Designing a minibinder against a DUF4180 domain-containing protein

The target is a DUF4180 domain-containing protein from Hyphomicrobiales, possibly a single domain of it, and the binder is an 87-residue minibinder.

Target sequence: MTQIVEIGKSRILRFSQDGAALRTPAEANDFISEAWSSEADFLAIPLERLGPDFLKLSSGVAGEVFQKFVNYGLGCAIIGDITQALEGSGALRDFVRETNKGRSIWFVADFAELDVRLGTSRFQSQQG

Starting binder: SESARILREVREELEAAGGKIDNEEELREFMKKLIEVQKAIGSSDEVYELYDEFLDAMLSKKKKPDFKKGSKVMLEIVDALEEILAQ

Predicted complex (target, then binder):
């Protein structure tokens, strides 16, 4: 079940590990619609919800999904351990490193790391 | 079914408003109901694209919410979900 968590100035919609997979940019619309309906400005999506091609950069899925979230003013964190994926792809390592420097999209190992990042006001919320 | 009842309720409210709900909170409540229906009965590429149109009308950072278009697209979402339910 999803739940709303407030950290700093952000209202986070935290998705459970169980539920429909995020496999395509079109499927991101469900996540965005639920965020809008709940007045959330940030999505916490567990790694287990991602489709099998999400972290394959050649698929283009991650880039399109993240761009869509940003276009609608949403921040997003992918929650989980991606070490094995990073070991298999230099391109993914570069992408994650550059993405994590930003203010909207982060890859974090667990929700506690997200809590710390949002507590230091890294996300530039339009509701803030 | 409960899904059929929910879709009928949302359709009736949209029609009673003359096809335009200009209250953002009311549209949020309807969207929550439609999301519940989608989780129960499934979705389609058409529904995903209609959600995109809805979000563009209501959540675009470049313009104020377009309640007329958002309401119209919401009725189209109801139509698409009713088609899924009928299968």
């Amino acid at each position: 079940m999803t739940q709303i968590v407030e950290i700093g100035k952000s209202r986070i919609l935290r998705f459970s590990q169980d539920g429909a997979a995020l496999r395509t940019p079109a499927e991101a619309n469900d996540f965005i619609s639920e965020a809008w309906s709940s007045e959330a400005d940030f999505l916490a999506i567990p790694l287990e919800r991602l489709g099998p091609d999400f972290l394959k950069l050649s698929s283009g899925v991650a880039g399109e999904v993240f761009q869509k979230f940003v276009n609608y003013g949403l921040g997003c964190a992918i929650i989980g351990d991606i070490t094995q994926a990073l070991e298999g792809s230099g391109a993914l390592r570069d992408f994650v490193r550059e993405t994590n420097k930003g203010r909207s999209i982060w890859f974090v190992a667990d929700f506690a790391e997200l809590d710390v990042r949002l507590g230091t006001s890294r996300f530039q919320s339009q509701q803030g | 079914s409960e899904s059929a009842r929910i879709l009928r309720e949302v359709r009736e409210e949209l029609e009673a408003a003359g096809g335009k709900i200009d209250n953002e909170e009311e549209l949020r409540e309807f969207m929550k109901k439609l999301i519940e229906v989608q989780k129960a009965i499934g979705s389609s590429d058409e529904v995903y694209e209609l959600y995109d149109e809805f979000l563009d009308a209501m959540l675009s950072k470049k313009k104020k919410p377009d309640f007329k278009k958002g309401s119209k697209v919401m009725l189209e979402i109801v139509d698409a979900l009713e088609e899924i339910l009928a299968q």

The site is mostly helical. On the target, the stretch from A26 to E39 mixes acidic and small polar residues with I32 and W36, while K68, N71, Y72, L74 and the C-terminal tail lie nearby. Every structure and effect described here is computed, not measured.

Trial 1. With L to M at position 59, predicted affinity is higher than for the starting design, which cannot be placed reliably on the target. M59, in binder helix 3, settles against target I32, W36, Y72 and L74. Flexible, unbranched methionine probably fits this hydrophobic patch better than leucine. This variant becomes the running best.

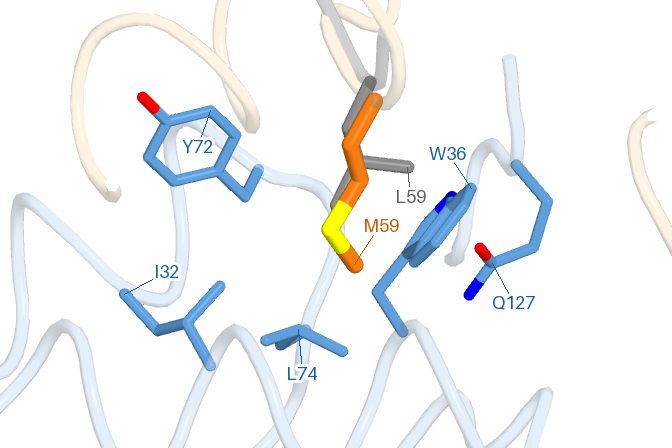
L to M at position 59, with the old side chain gray, the new one orange, and target I32, W36, Y72, L74 and Q127 blue. Here and below, any dashes link polar atoms that lie close in one sampled model; only those that persist from model to model count as bonds in the text.

Trial 2. For Q to Y at position 38, the computed verdict is neutral. This helix 2 glutamine hydrogen-bonds to target D30. Tyrosine does the same and also leans against it, to no evident benefit, so Q38 stays.

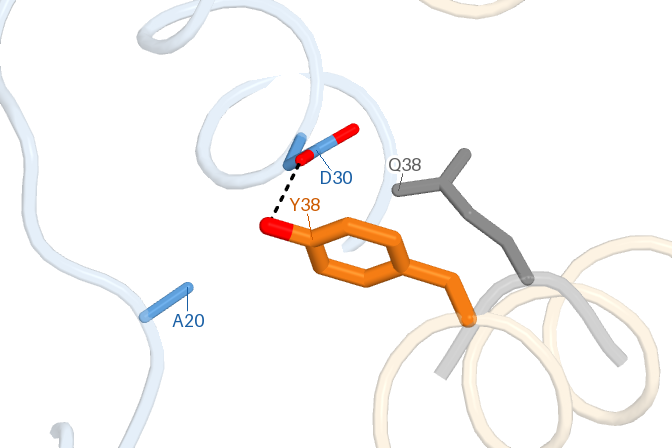
Q to Y at position 38, with target A20 and D30.

Trial 3. In this binder, L to M at position 27 reduces predicted binding. The helix 2 leucine only grazes target W36, whereas methionine rests against it. That added contact does not explain the loss, and L27 is retained.

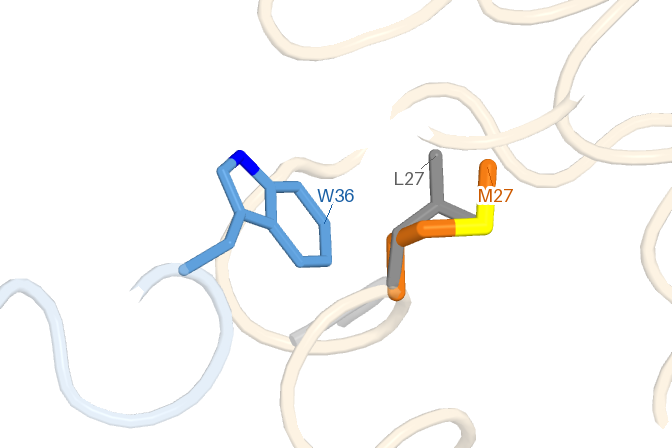
L to M at position 27, with target W36.

Trial 4. Changing Y to W at position 48 is expected to weaken binding. From helix 3, tyrosine lies against target A26, E27 and D30 and has a backbone hydrogen bond with N29. With tryptophan the binder docks differently, and the residue meets target N29, I32, W36 and Y72. The larger ring may not fit the original spot, and the change is dropped.

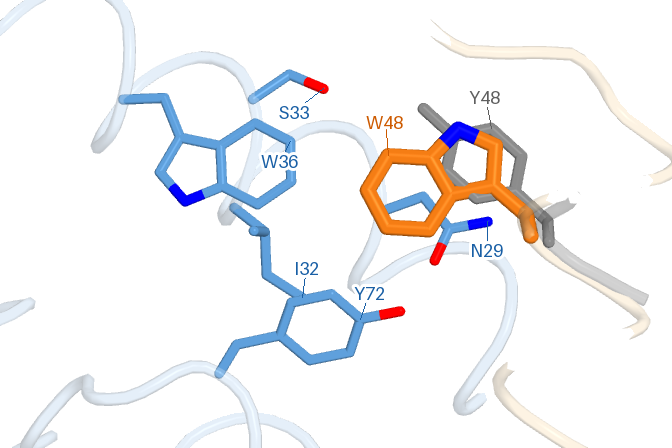
Y to W at position 48, with the old binder overlaid on the new pose beside target N29, I32, S33, W36 and Y72.

Trial 5. Combining Y to K at position 48, M to Y at position 58 and M to V at position 59, all in helix 3, gives lower predicted affinity than the running best. K48 keeps only target E27, Y58 still contacts target W36, and V59 holds target W36 and Y72 but loses I32 and L74. Target N29 also trades binder Y51 for L55. Thinner packing at 48 and 59 is a plausible cause, but no change is isolated and none is kept.

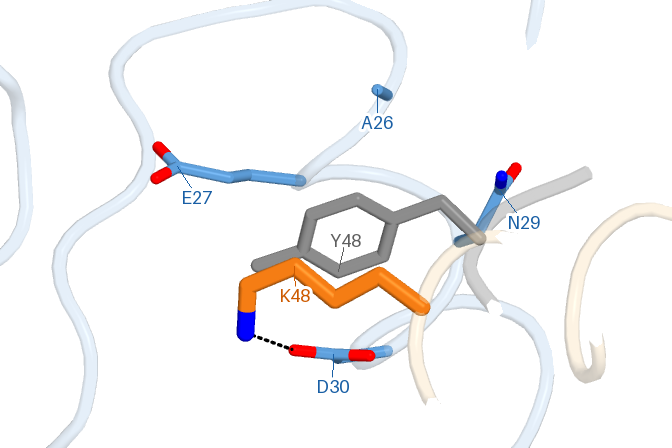
Y to K at position 48, with target A26, E27, N29 and D30.

Trial 6. For I to L at position 35, the verdict is a large predicted gain. Both side chains reach from helix 2 to target S33 and E34. Binder M31 picks up target S33, while binder Y51 and K61 lose target N29 and Q126, respectively. These shifts hardly explain so large an effect, though leucine's shape and greater helix propensity may help. L35 is carried forward.

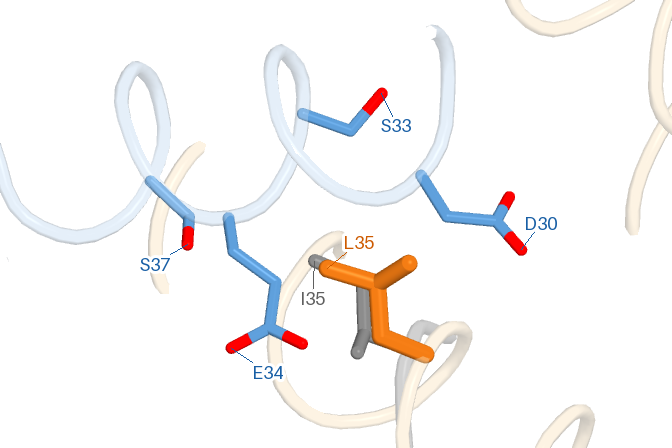
I to L at position 35, with target D30, S33, E34 and S37.

Trial 7. Here, D to S at position 52 leaves modelled binding about the same. Helix 3 gives up a salt bridge to target K68, and serine only brushes target N29 and Y72. New contacts may compensate: binder L55 meets target W36, and binder D56 hydrogen-bonds to target Y72. The running best keeps D52.

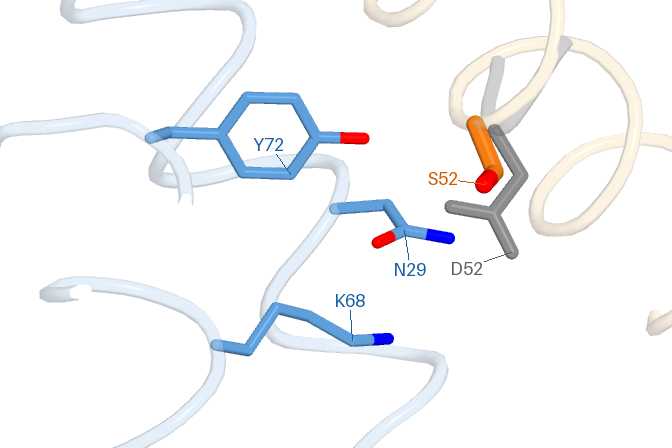
D to S at position 52, with target N29, K68 and Y72.

Trial 8. Changing F to V at position 54 is predicted to make binding far weaker. The helix 3 phenylalanine sits against target W36, which valine scarcely reaches. That tryptophan gains a hydrogen bond with binder E24 and contact with binder M74, so the contacts leave the cause unclear. Valine's beta-branching may suit this helix poorly, and F54 remains.

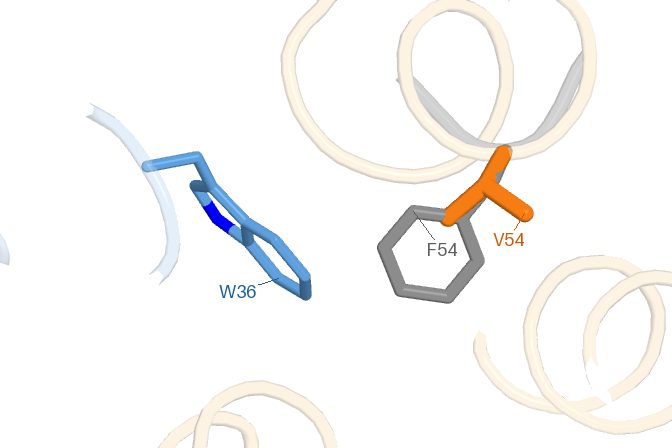
F to V at position 54, with target W36.

Trial 9. With F to N at position 54, computed affinity roughly matches the running best. Asparagine also all but loses target W36, so the missing ring alone cannot explain the valine result. Binder E24 again hydrogen-bonds to target W36, binder R28 forms a salt bridge with target E39, and binder K61 reaches target Q126. These may offset the lost packing, but the change is not adopted.

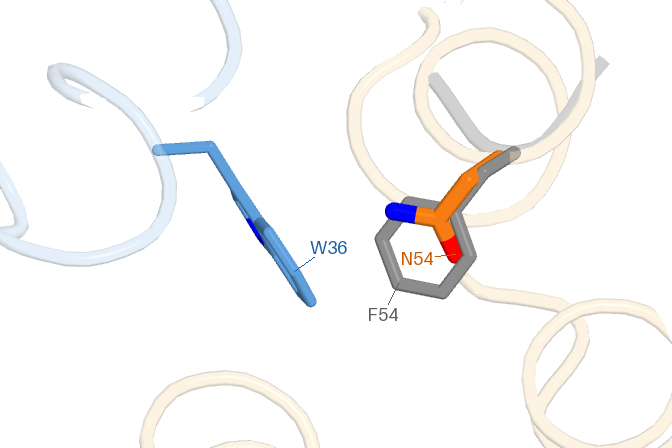
F to N at position 54, with target W36.

Trial 10. For S to T at position 60, the modelled verdict is a loss. Neither residue contacts the target consistently from this loop, although binder E24 comes away from target W36. The effect may be indirect, through the shape of the loop beside binder M59. Serine stays.

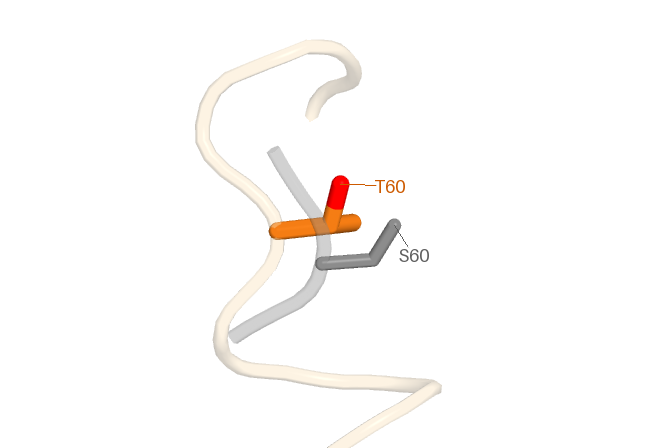
S to T at position 60, with no target residue near enough to show.

Trial 11. In this binder, Q to M at position 38 sharply reduces predicted binding. Methionine lies against target D30 without the hydrogen bond that both glutamine and tyrosine supply. Losing that polar partner may be costly in this version of the interface, and the change is discarded.

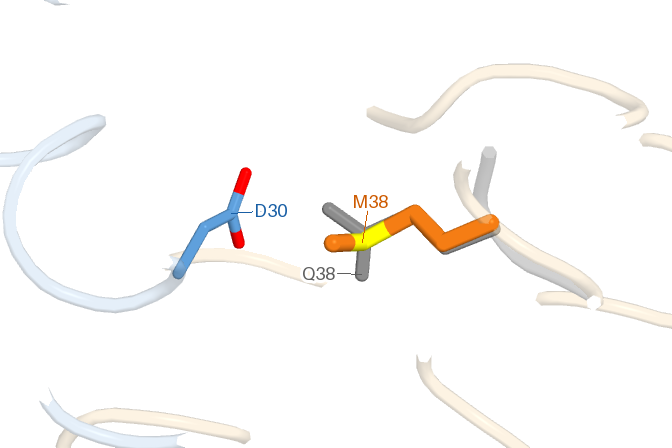
Q to M at position 38, with target D30.

Trial 12. Adding E to W at position 24, L to I at position 55 and M to I at position 59 is expected to make binding far weaker. Beforehand, E24 in helix 2 contacts target W36, L55 in helix 3 contacts target I32 and Y72, and M59 covers the hydrophobic patch. Afterwards no reliable binding arrangement emerges. Two more beta-branched residues might disturb helix 3, but the new tryptophan could equally be responsible. All three are dropped.

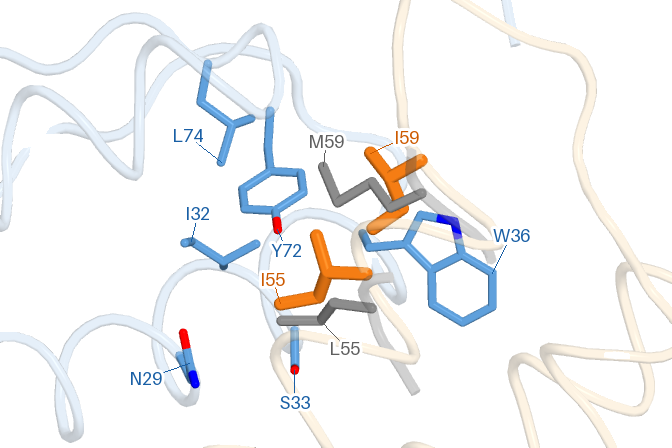
L to I at position 55 and M to I at position 59, with target N29, I32, S33, W36, Y72 and L74.

Trial 13. With L to F at position 55, predicted affinity is higher than for the running best. The ring keeps target I32 and Y72 and extends to N29 and S33, apparently filling space that leucine leaves open. Binder Y48 gains packing with target N29 and a hydrogen bond to D30, while target W36 trades binder E24 for L27. F55 is kept.

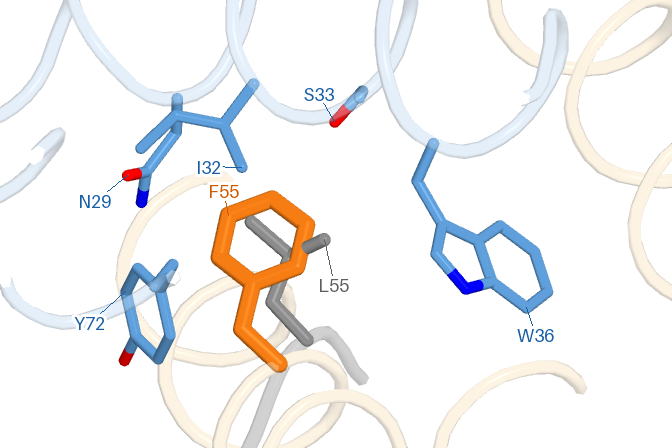
L to F at position 55, with target N29, I32, S33, W36 and Y72.

Trial 14. For F to L at position 30, M to F at position 31 and Y to L at position 51, the computed verdict is a gain. In helix 2, position 30 has no lasting target contact either way, and F31 retains target S33 and W36 but loses S37. In helix 3, L51 meets target N29 as tyrosine does. Binder K61 gains target Q127, and binder L27 leaves target W36. The contacts offer no clear cause, so all three changes go forward as a set.

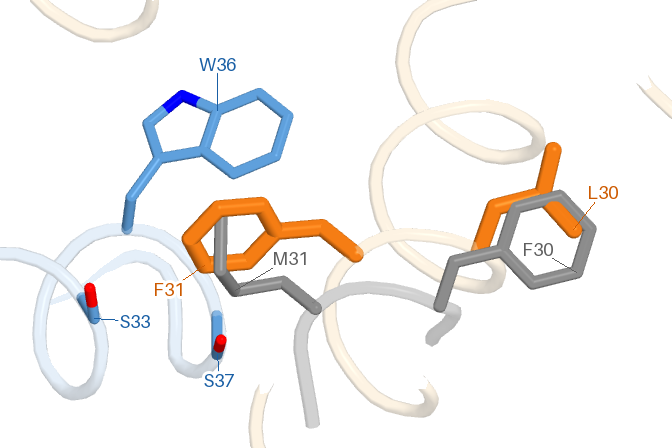
M to F at position 31 and F to L at position 30, with target S33, W36 and S37.

Trial 15. In the updated binder, Q to M at position 38 hardly alters predicted binding. The hydrogen bond to target D30 disappears again, and methionine now just skims target S33. Given trial 11, the cost seems to depend on the surrounding design, perhaps because binder Y48 now also hydrogen-bonds to target D30. Q38 is retained.

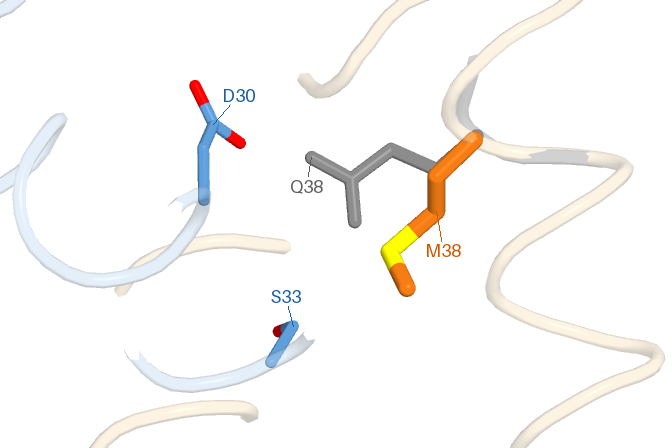
Q to M at position 38, with target D30 and S33.

Trial 16. Changing Y to K at position 48, this time alone, is expected to weaken binding. Tyrosine spans target A26, E27, N29 and D30 and hydrogen-bonds to D30. Lysine keeps only target A26 and the backbone hydrogen bond with N29, and binder K61 loses target Q127. No salt bridge forms despite the acidic neighbours, suggesting that fit matters more than charge here. Y48 stays.

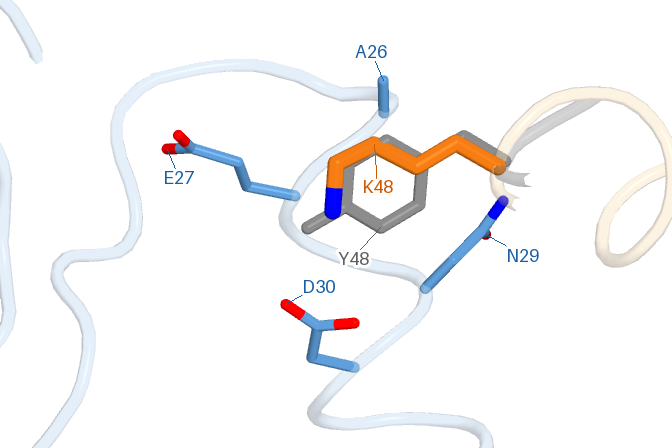
Y to K at position 48, with target A26, E27, N29 and D30.

Trial 17. With L to R at position 51, modelled affinity is far lower than for the running best. Leucine rests against target N29, whereas arginine makes only glancing contact with N29 and S33, and binder K61 again loses target Q127. A long, charged side chain probably sits poorly where leucine and tyrosine can both pack. The change is rejected.

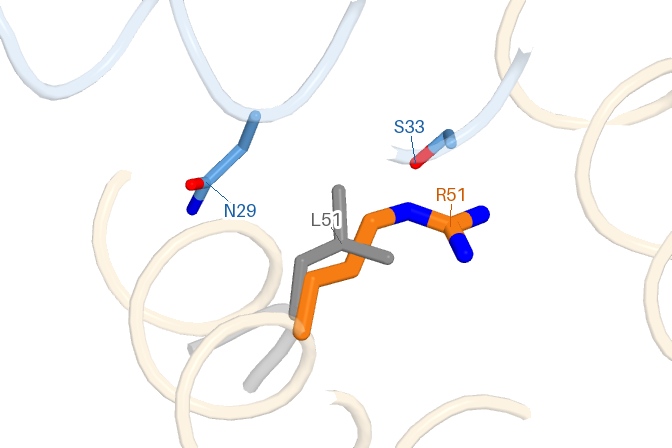
L to R at position 51, with target N29 and S33.

The best design overall comes from trial 14. It carries L30, F31, L35, L51, F55 and M59, has a confidently modelled interface, and is predicted to bind far better than the start.

Final binder: SESARILREVREELEAAGGKIDNEEELRELFKKLLEVQKAIGSSDEVYELLDEFFDAMMSKKKKPDFKKGSKVMLEIVDALEEILAQ

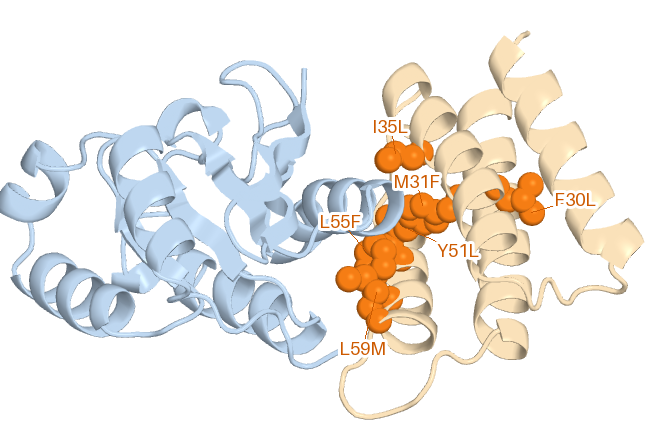
The final complex, with the target pale blue, the binder pale orange, and side chains that differ from the start as orange spheres.

For this target, the predictions favor two helices with well-fitted nonpolar side chains. Helix 3 wants methionine at 59 against target I32, W36, Y72 and L74, phenylalanine beside it at 55, tyrosine at 48 across target A26 to D30, and an uncharged packing residue at 51. Helix 2 wants leucine at 35 over target S33 and E34. Binder R28, F31, F54 and M58 also surround target W36, though asparagine is tolerated at 54.

Polar contacts frame this core. Binder R28, K39 and D52 form salt bridges with target E39, E34 and K68, respectively, although the last appears dispensable. A hydrogen-bond donor at 38 is the safer partner for target D30.

The predictions argue against tryptophan or lysine at binder position 48, arginine at 51, valine at 54, methionine at 27 and threonine at 60. Beta-branched residues at 55 and 59 also deserve caution, though they appear only in combined changes.